# Tuning a nanobody against an archaeal CopG family protein

The target is a CopG family ribbon-helix-helix protein from Archaea.

Target sequence: MSKIISISMSEELLDGIDRIQRELGFSGRSEVIRAGIRMLMADSRERERLTGDISSILLLVHAQNVEDTVTEIKHQFEEVVSTHVHHHLREDKCLEILILSGDARRIKRLVEMFQTTGKMEYIKLIVP

Starting nanobody, numbered sequentially along its chain: EVQLVESGGGLVQAGGSLRLSCVASGILNDDSAYAWYRQPPGNERDWVATIIRGSTLYADSVKGRFTVSRDNAKNTLYLQMNSLEPEDTATYYCWDAKENIWGQGTLVTVSS

The predicted pose of the binder on its target:
């Protein structure tokens, strides 16, 4: 049984959903949103399975005024961060690329720390 | 089913202090990230502080003034708020991020 909810979105995000719907052939906005949520759920389950020492890549996109928070988190988890690339994007946004190596539990805590702030527009952990 | 209940809010003058409590109905999960958020009147919830095991993180606006902590024996999270400013006026919520459980909130009003 489905439930109907209302969600506030920026016009930019809504335009992006409409573009994705057309390009990928989804039946409607709701299907795009559901597909996106399923992808996030799958990523979360994959992270929970990680054990031992791993190498990974963490991608973050955030507003420029969040840089100090990123620096603080990086400092607290220095032992797992081997490389950090910071790149300015359009519209006062920043891309962070972190090459991570070390204990999977520490890496998961690093990701959770970023997630709890609610300030990351995009967050993706890639395990090669 | 775990529930979170905040308390300790109230009216305080600028420069004052309050300590908020967040009592869990069960045992605090050592693997969960816990956070405090606040919602100023007419605004969206905004992140305040996070605690994961022994690691803490604070929003720039509260750093140095607020301290988050946990007491596992009492299944309670605390937010010690010092040097309060009128901008700190908000409903404060505690959040279990892993289980996605929010408390009902406690109101803090800071007067000039």
């Amino acid at each position: 049984m489905s439930k109907i909810i209302s969600i506030s979105m920026s016009e930019e995000l809504l335009d992006g959903i409409d573009r994705i719907q057309r390009e990928l052939g989804f039946s409607g906005r709701s299907e795009v949103i559901r597909a996106g949520i399923r992808m996030l759920m799958a990523d979360s389950r994959e992270r929970e399975r990680l054990t031992g020492d791993i190498s990974s890549i963490l991608l973050l996109v955030h507003a420029q005024n969040v840089e100090d928070t990123v620096t603080e988190i990086k400092h607290q988890f220095e032992e797992v961060v081997s490389t950090h690339v910071h790149h300015h994007l359009r519209e006062d946004k920043c891309l962070e690329i972190l090459i991570l190596s070390g204990d999977a539990r520490r890496i998961k805590r690093l990701v959770e720390m970023f997630q709890t702030t609610g300030k990351m527009e995009y967050i993706k952990l890639i395990v090669p | 089913e775990v529930q979170l209940v905040e308390s300790g809010g109230g009216l305080v003058q600028a420069g004052g202090s309050l300590r908020l409590s967040c009592v869990a109905s069960g045992i605090l999960n050592d693997d969960s990230a816990y956070a405090w958020y606040r919602q100023p009147p007419g605004n969206e919830r905004d992140w305040v502080a996070t605690i994961i095991r022994g690691s803490t993180l604070y929003a720039d606006s509260v750093k140095g003034r607020f301290t988050v902590s946990r007491d596992n024996a009492k299944n309670t999270l605390y937010l010690q708020m010092n040097s309060l400013e009128p901008e700190d006026t908000a409903t404060y919520y505690c959040w279990d991020a892993k289980e996605n459980i929010w408390g009902q909130g406690t109101l803090v009003t800071v007067s000039s």

The structures and binding effects described here all come from computational prediction, and none has been measured.

## CDR2 and the target's helices

The first variant makes two replacements in the nanobody's CDR2 loop, I52L and S55N. Ile52 lies against the target's Arg109, Glu112 and Met113, while Ser55 only grazes its Gln76, Phe77, Arg106 and Met113. The pair is predicted to boost binding, and both enter the working design. Leu52 stays against Arg109 and Met113, and Asn55 hydrogen-bonds to Gln76 while resting on Phe77 and Met113. Asparagine's longer reach may help, though neither replacement can be credited alone.

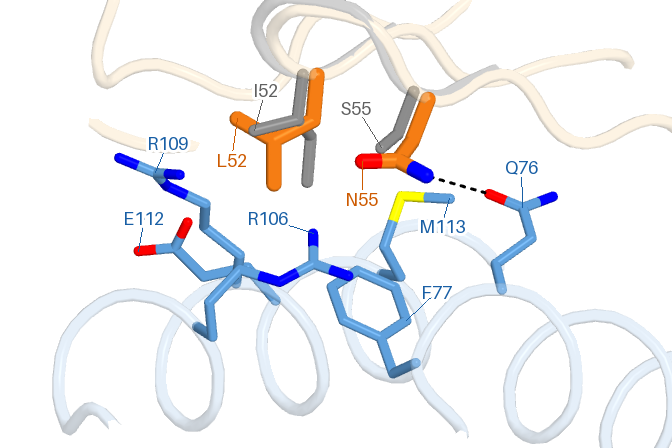
I52L and S55N, with old side chains in gray, new ones in orange, and target residues including Gln76, Arg109 and Met113 in blue. Dashes in these pictures mark polar contacts in a single prediction; the text counts only contacts that most of the models share.

R53D reverses a charge in the same loop, where the binder's Arg53 leans on the target's Arg109. This is expected to enhance affinity, and it is carried forward. Asp53 forms a salt bridge with Arg109, which also gains hydrogen bonds to the backbone of Asp30 and Asp31 in CDR1. The likely reason is that repulsion between positive charges has become attraction.

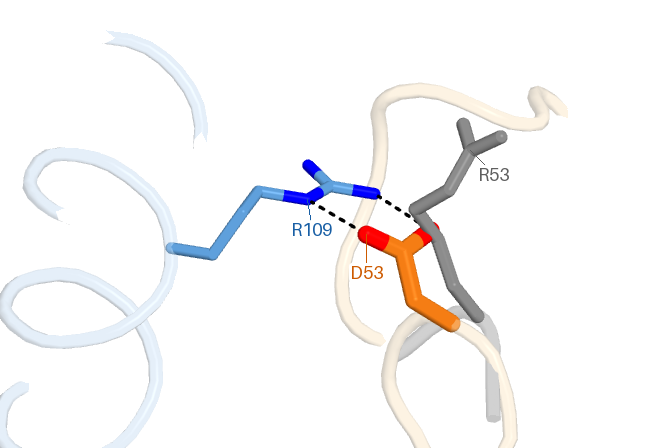
R53D beside the target's Arg109.

Next come D31T and D53Q, replacing binder aspartates that hold the target's Arg109 through the backbone and the side chain, respectively. The variant ranks worse. Gln53 still touches Arg109 and hydrogen-bonds to it, but Thr31 hardly reaches the target. A neutral amide is probably a poor substitute for the salt bridge, although the change at position 31 may share the cost.

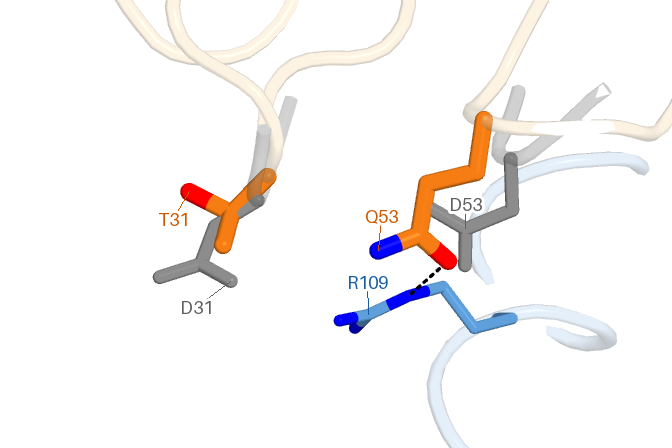
D53Q and D31T around the target's Arg109.

L52H and L57W put rings in place of two CDR2 leucines. In the working design, Leu52 meets the target's Arg109 and Glu112, and Leu57 covers its Glu72, Ile73 and Met113. The combination is predicted to be severely damaging. No reliable binding arrangement emerges, so contacts cannot explain the result, and both leucines stay.

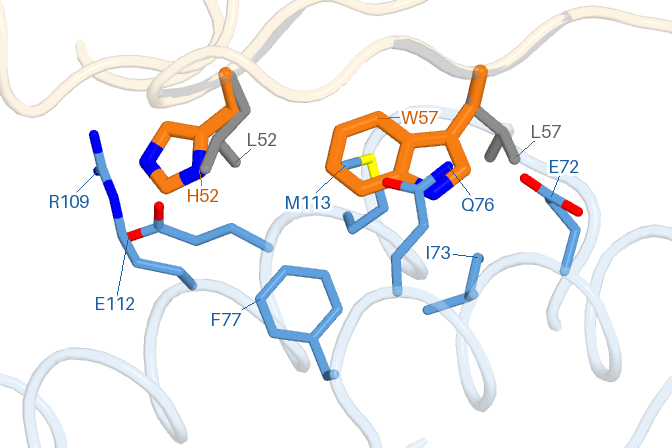
L57W and L52H laid onto the earlier design's pose, near target residues including Glu72, Ile73, Arg109 and Met113.

T56V removes the hydroxyl from the binder's Thr56, whose backbone hydrogen-bonds to the target's Gln76. The replacement is predicted to be tolerated, with no clear gain, so the working design keeps threonine. Valine makes the same bond, as one might expect for a contact that uses only the main chain.

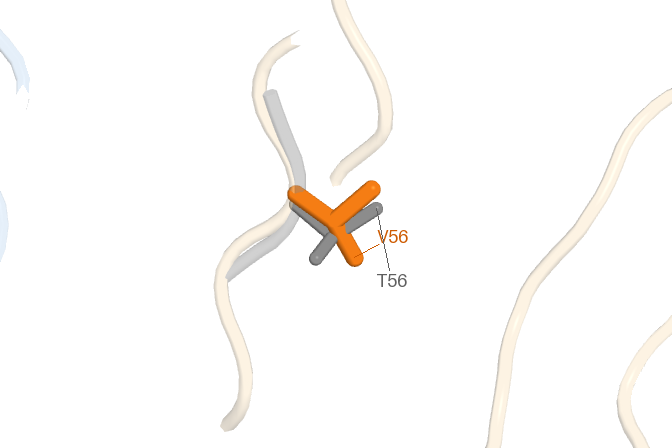
T56V, with no target residue close enough to be drawn.

## CDR3 and the target's Thr116

In CDR3, W95Y changes the tryptophan that rests against the target's Thr116. Predicted binding diminishes sharply, and Trp95 is retained. Tyr95 finds no lasting contact with the target, and the CDR1 backbone bonds to the target's Arg109 disappear too. The smaller ring probably cannot span the gap that tryptophan fills.

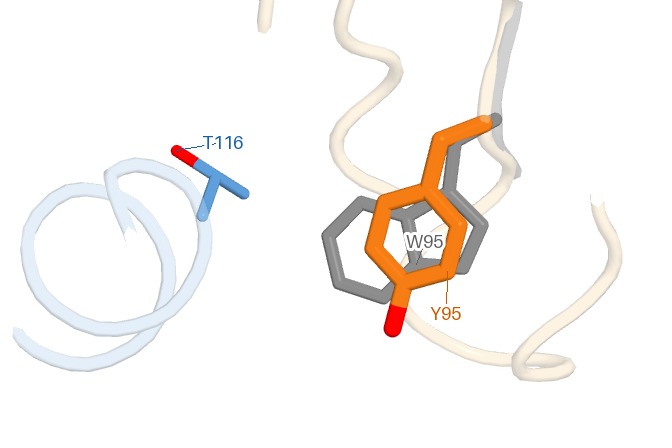
W95Y next to the target's Thr116.

## Around the target's Arg109 and Met113

L52W and D53Y place aromatic residues side by side in CDR2, where Leu52 touches the target's Arg109 and Glu112 and Asp53 pairs with Arg109. This variant ranks far worse. Trp52 keeps leucine's partners, but Tyr53 does not settle against the target. Losing the salt bridge is one plausible cost, and the added bulk is another.

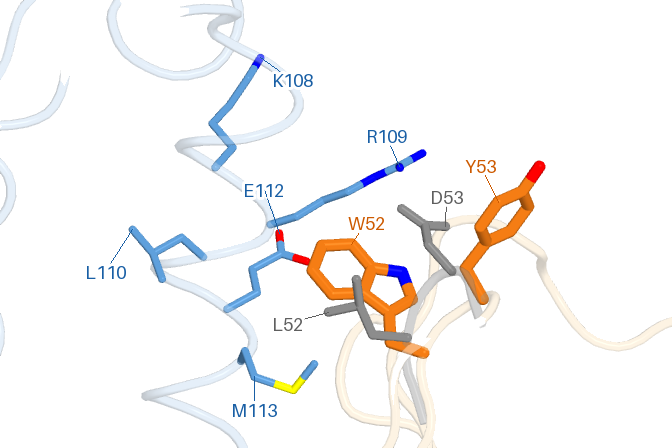
L52W and D53Y among target residues including Arg109, Glu112 and Met113.

L52W then appears alone, changing the side chain against the target's Arg109 and Glu112 while leaving the binder's Asp53 in place. It is computed to be strongly unfavorable. Trp52 adds contact with the target's Met113, but the binder's Thr50 loses its own contact there, and CDR1 loses its backbone bonds to Arg109. The large ring seems to fit only at its neighbors' expense.

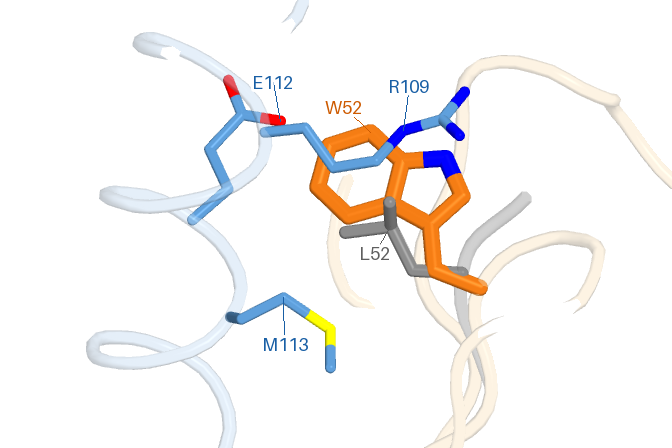
L52W with the target's Arg109, Glu112 and Met113.

L57M puts a longer, unbranched side chain where the binder's Leu57 lies across the target's Glu72, Ile73 and Met113. It is expected to reduce affinity and is not adopted. Met57 keeps those partners and also reaches the target's Thr69, so the local contacts do not explain the decline. Methionine's greater flexibility may make it more costly to hold still.

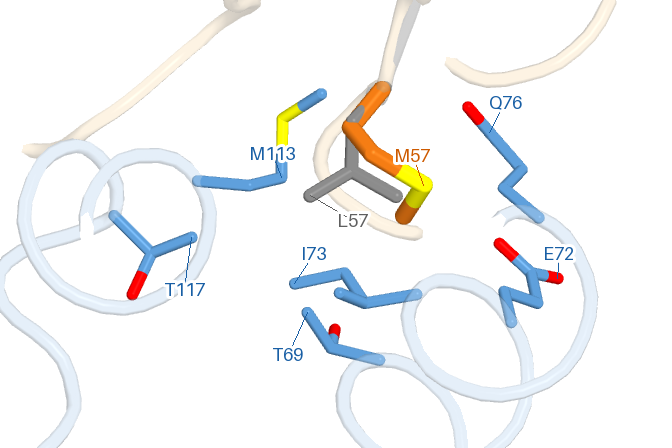
L57M facing target residues including Thr69, Glu72, Ile73 and Met113.

Over in CDR1, D30Y replaces an aspartate whose backbone hydrogen-bonds to the target's Arg109. The ranking is essentially unchanged, and Asp30 stays. Tyr30 makes no persistent contact with the target, which suggests that this particular backbone bond contributes little.

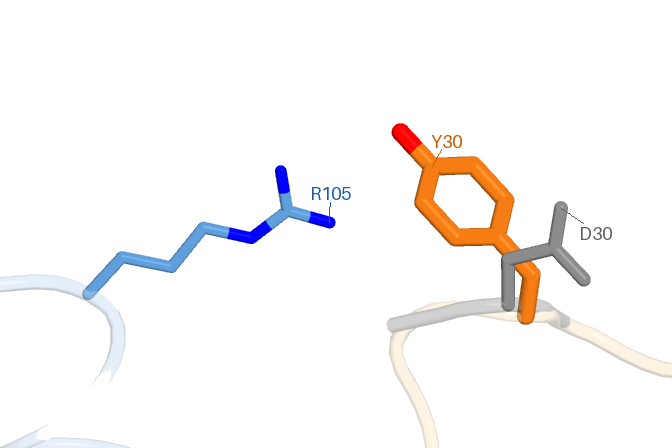
D30Y near the target's Arg105.

L52Y brings a ring with a hydroxyl to the spot where the binder's Leu52 meets the target's Arg109 and Glu112. This is predicted to diminish binding. Tyr52 hydrogen-bonds to Glu112 and reaches the target's Met113, yet the binder loses the same Thr50 and CDR1 contacts as with tryptophan alone. The new bond apparently does not repay the cost of accommodating a ring.

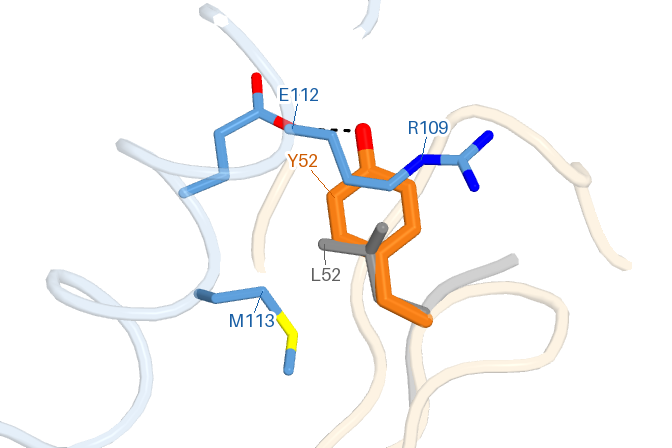
L52Y alongside the target's Arg109, Glu112 and Met113.

S32Y and D53L both alter binder residues near the target's Arg109, which Ser32 in CDR1 just brushes and Asp53 holds in a salt bridge. Together they are computed to be unfavorable. Tyr32 finds no stable partner, Leu53 lies against Arg109 without any charge to offer it, and the CDR1 backbone bonds are lost. Nonpolar contact seems less useful here than charge pairing, though Tyr32 could also be responsible.

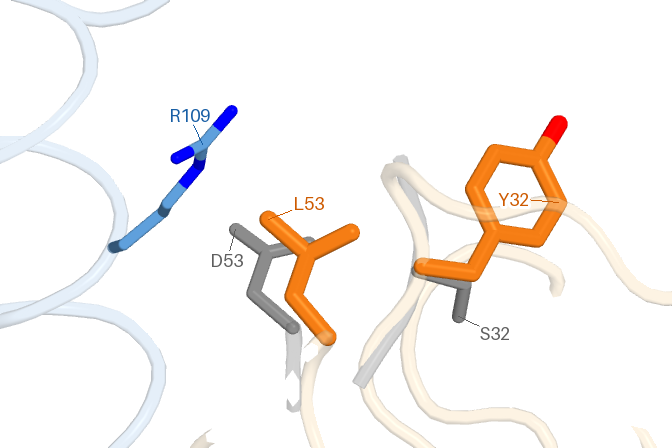
D53L and S32Y around the target's Arg109.

Within CDR2, D53I replaces the salt-bridge partner of the target's Arg109, and T56G strips the side chain from the residue whose backbone bonds to the target's Gln76. A large loss of affinity is predicted. The complex cannot be modelled with confidence, so any reason is tentative: the negative charge is gone, and glycine may loosen the loop in a way that valine does not.

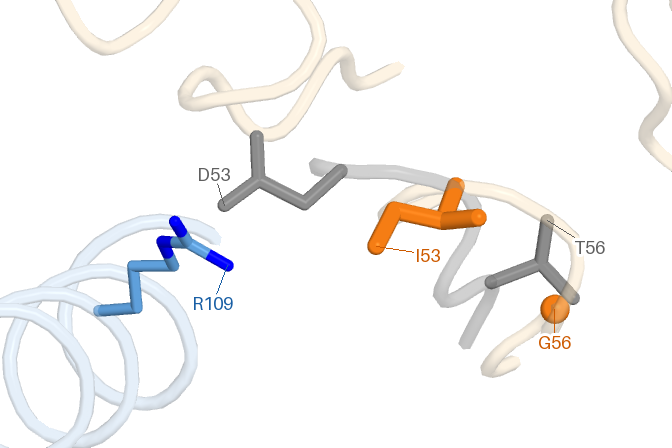
D53I and T56G with the target's Arg109.

Another variant combines A33L in CDR1 with L52R in CDR2. Ala33 makes only glancing contact with the target's Thr116, while Leu52 sits against its Arg109 and Glu112. The result ranks far worse, and the binder's placement is too uncertain to read contacts from. Arg52 might repel Arg109, or Leu33 might crowd the interface.

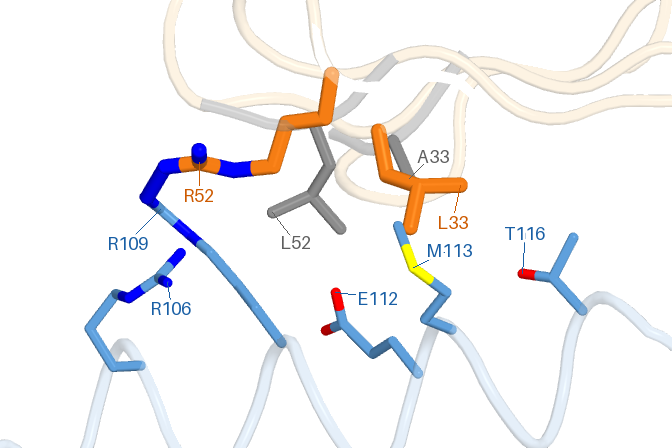
L52R and A33L near target residues including Arg109, Glu112, Met113 and Thr116.

## Contacts with the target's Gln76 and Thr116

T56F puts an aromatic ring on the CDR2 residue whose main chain bonds to the target's Gln76. The computed effect is about neutral, and the working design keeps Thr56. Phe56 preserves the backbone bond, just as valine does, so the side chain here probably has little to do with the target directly.

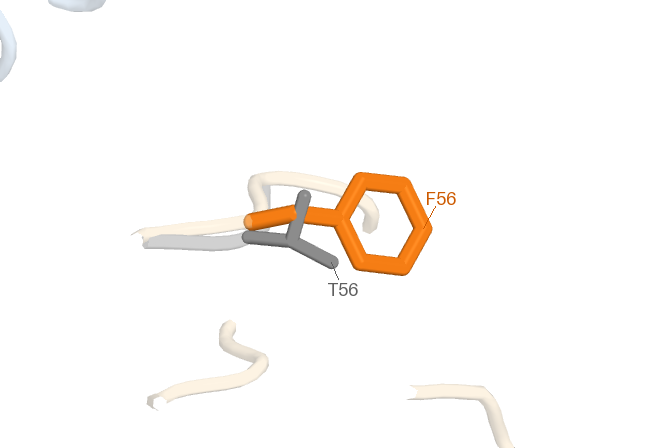
T56F, with no target residue near enough to appear.

A33E and N55S come together. The binder's Ala33 sits at the edge of the target's Thr116, and its Asn55 hydrogen-bonds to the target's Gln76. The pair is expected to reduce affinity greatly. With no trustworthy model of the complex, the cause remains open. Serine may fall short of Gln76, as it does in the starting design, and glutamate may be too large or too charged for position 33.

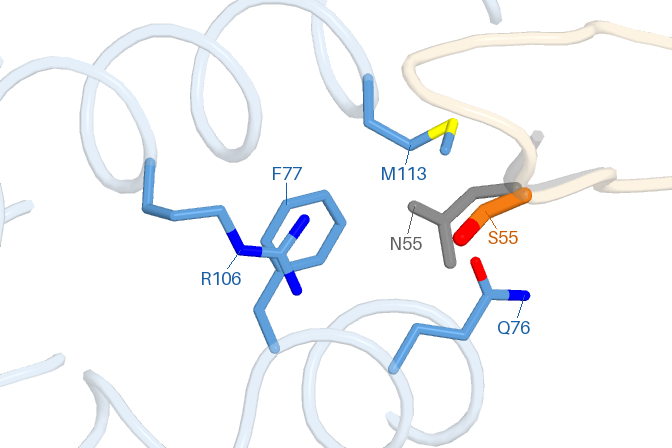
N55S laid onto the earlier design's pose, with the target's Gln76, Phe77, Arg106 and Met113.

T50V swaps a hydroxyl for a methyl group in CDR2, where Thr50 nestles against the target's Met113 and Thr116 and hydrogen-bonds to the latter. It is predicted to be highly damaging, so Thr50 stays. Val50 touches both residues but cannot make the bond. Since the two side chains are nearly the same shape, the hydroxyl is very likely what matters. The same swap is tolerated at binder position 56, where the bond comes from the backbone.

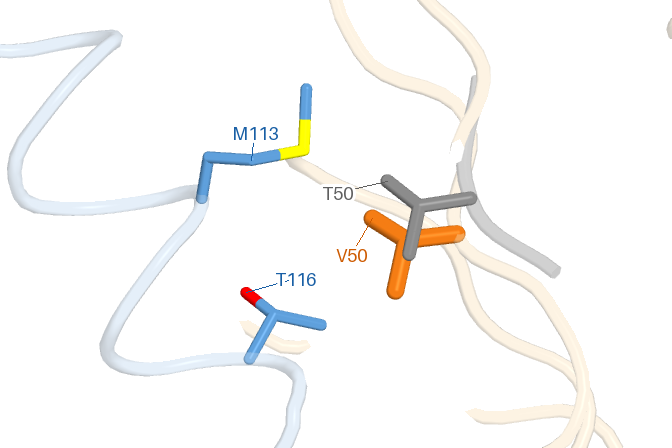
T50V against the target's Met113 and Thr116.

## Along the target's helix at Glu112

D31E lengthens a CDR1 residue whose backbone bonds to the target's Arg109, and L52K adds a positive charge where the binder's Leu52 touches the target's Arg109 and Glu112. The variant ranks far worse. Lys52 does form a salt bridge with Glu112, but CDR1 lets go of Arg109 and the binder's Leu57 loses the target's Met113. Placing lysine beside Arg109 may outweigh the new attraction, though the two replacements cannot be judged separately.

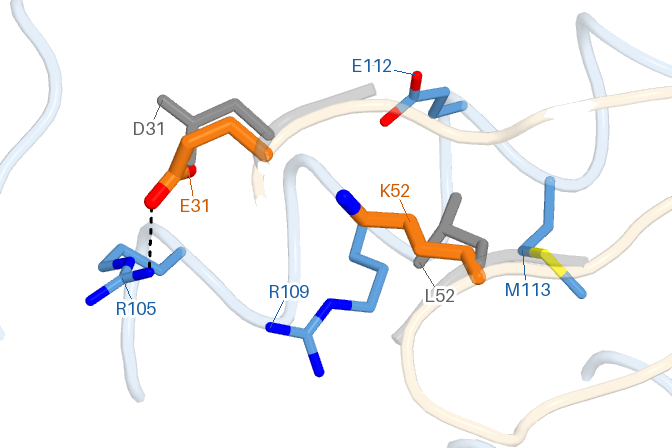
L52K and D31E with the target's Arg105, Arg109, Glu112 and Met113.

A97L enlarges a CDR3 alanine that only skims the target's Thr116. It is predicted to be advantageous and joins the working design. Leu97 lies across the target's Glu112, Gln115 and Thr116, probably covering surface that alanine leaves open. Elsewhere, the binder's Asp31 and Asp53 gain salt bridges with the target's Arg105, and its Ser32 gains a backbone bond to the target's Arg109.

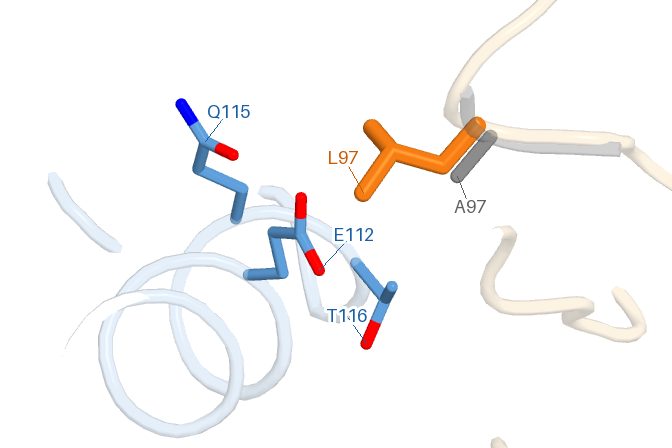
A97L beside the target's Glu112, Gln115 and Thr116.

## The whole interface

The best design carries I52L, R53D, S55N and A97L. It ranks far better than the starting nanobody, and its interface is predicted with confidence.

Final sequence: EVQLVESGGGLVQAGGSLRLSCVASGILNDDSAYAWYRQPPGNERDWVATILDGNTLYADSVKGRFTVSRDNAKNTLYLQMNSLEPEDTATYYCWDLKENIWGQGTLVTVSS

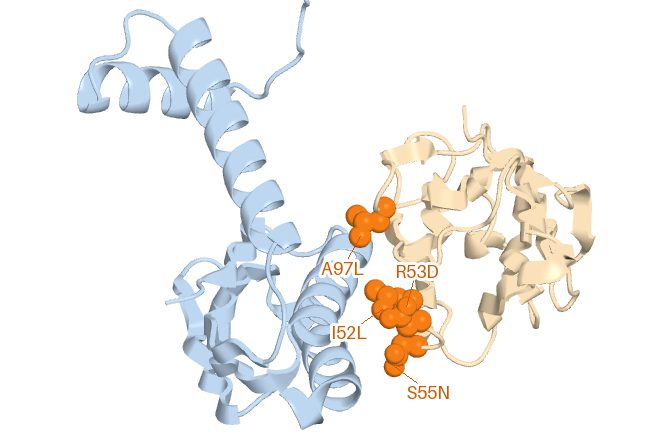
The final complex, with the target in pale blue, the binder in pale orange and the side chains that differ from the start as orange spheres.

## What this target wants from a binder

The predictions favor a binder that follows the target's helix from Arg105 to Thr117, matching its chemistry along the way. At the positive end, Arg105 and Arg109 are best served by aspartate at binder position 53. Around the target's Thr116, the preference is for threonine's hydroxyl at binder position 50, tryptophan's broad ring at 95 and leucine's nonpolar reach at 97.

In between, leucine is the favored residue at binder positions 52 and 57, both touching the target's Met113. The target's Gln76 bonds to the binder's Asn55, whose benefit is seen only together with Leu52, and to the backbone at position 56. Binder framework residues also take part, with Tyr37 bonding to the target's backbone from Thr116 to Gly118, Trp47 resting on its Thr69 and Thr117, and Asp46 and Lys63 pairing with its Lys119 and Glu72. No variant tests their importance.

There is some freedom at binder position 56, which accepts valine or phenylalanine, and at 30, which accepts tyrosine. The predictions argue against rings or positive charges at 52, giving up the negative charge at 53, removing the hydroxyl at 50 and shrinking the ring at 95. They also caution against adding a contact at the cost of those the neighboring residues already make.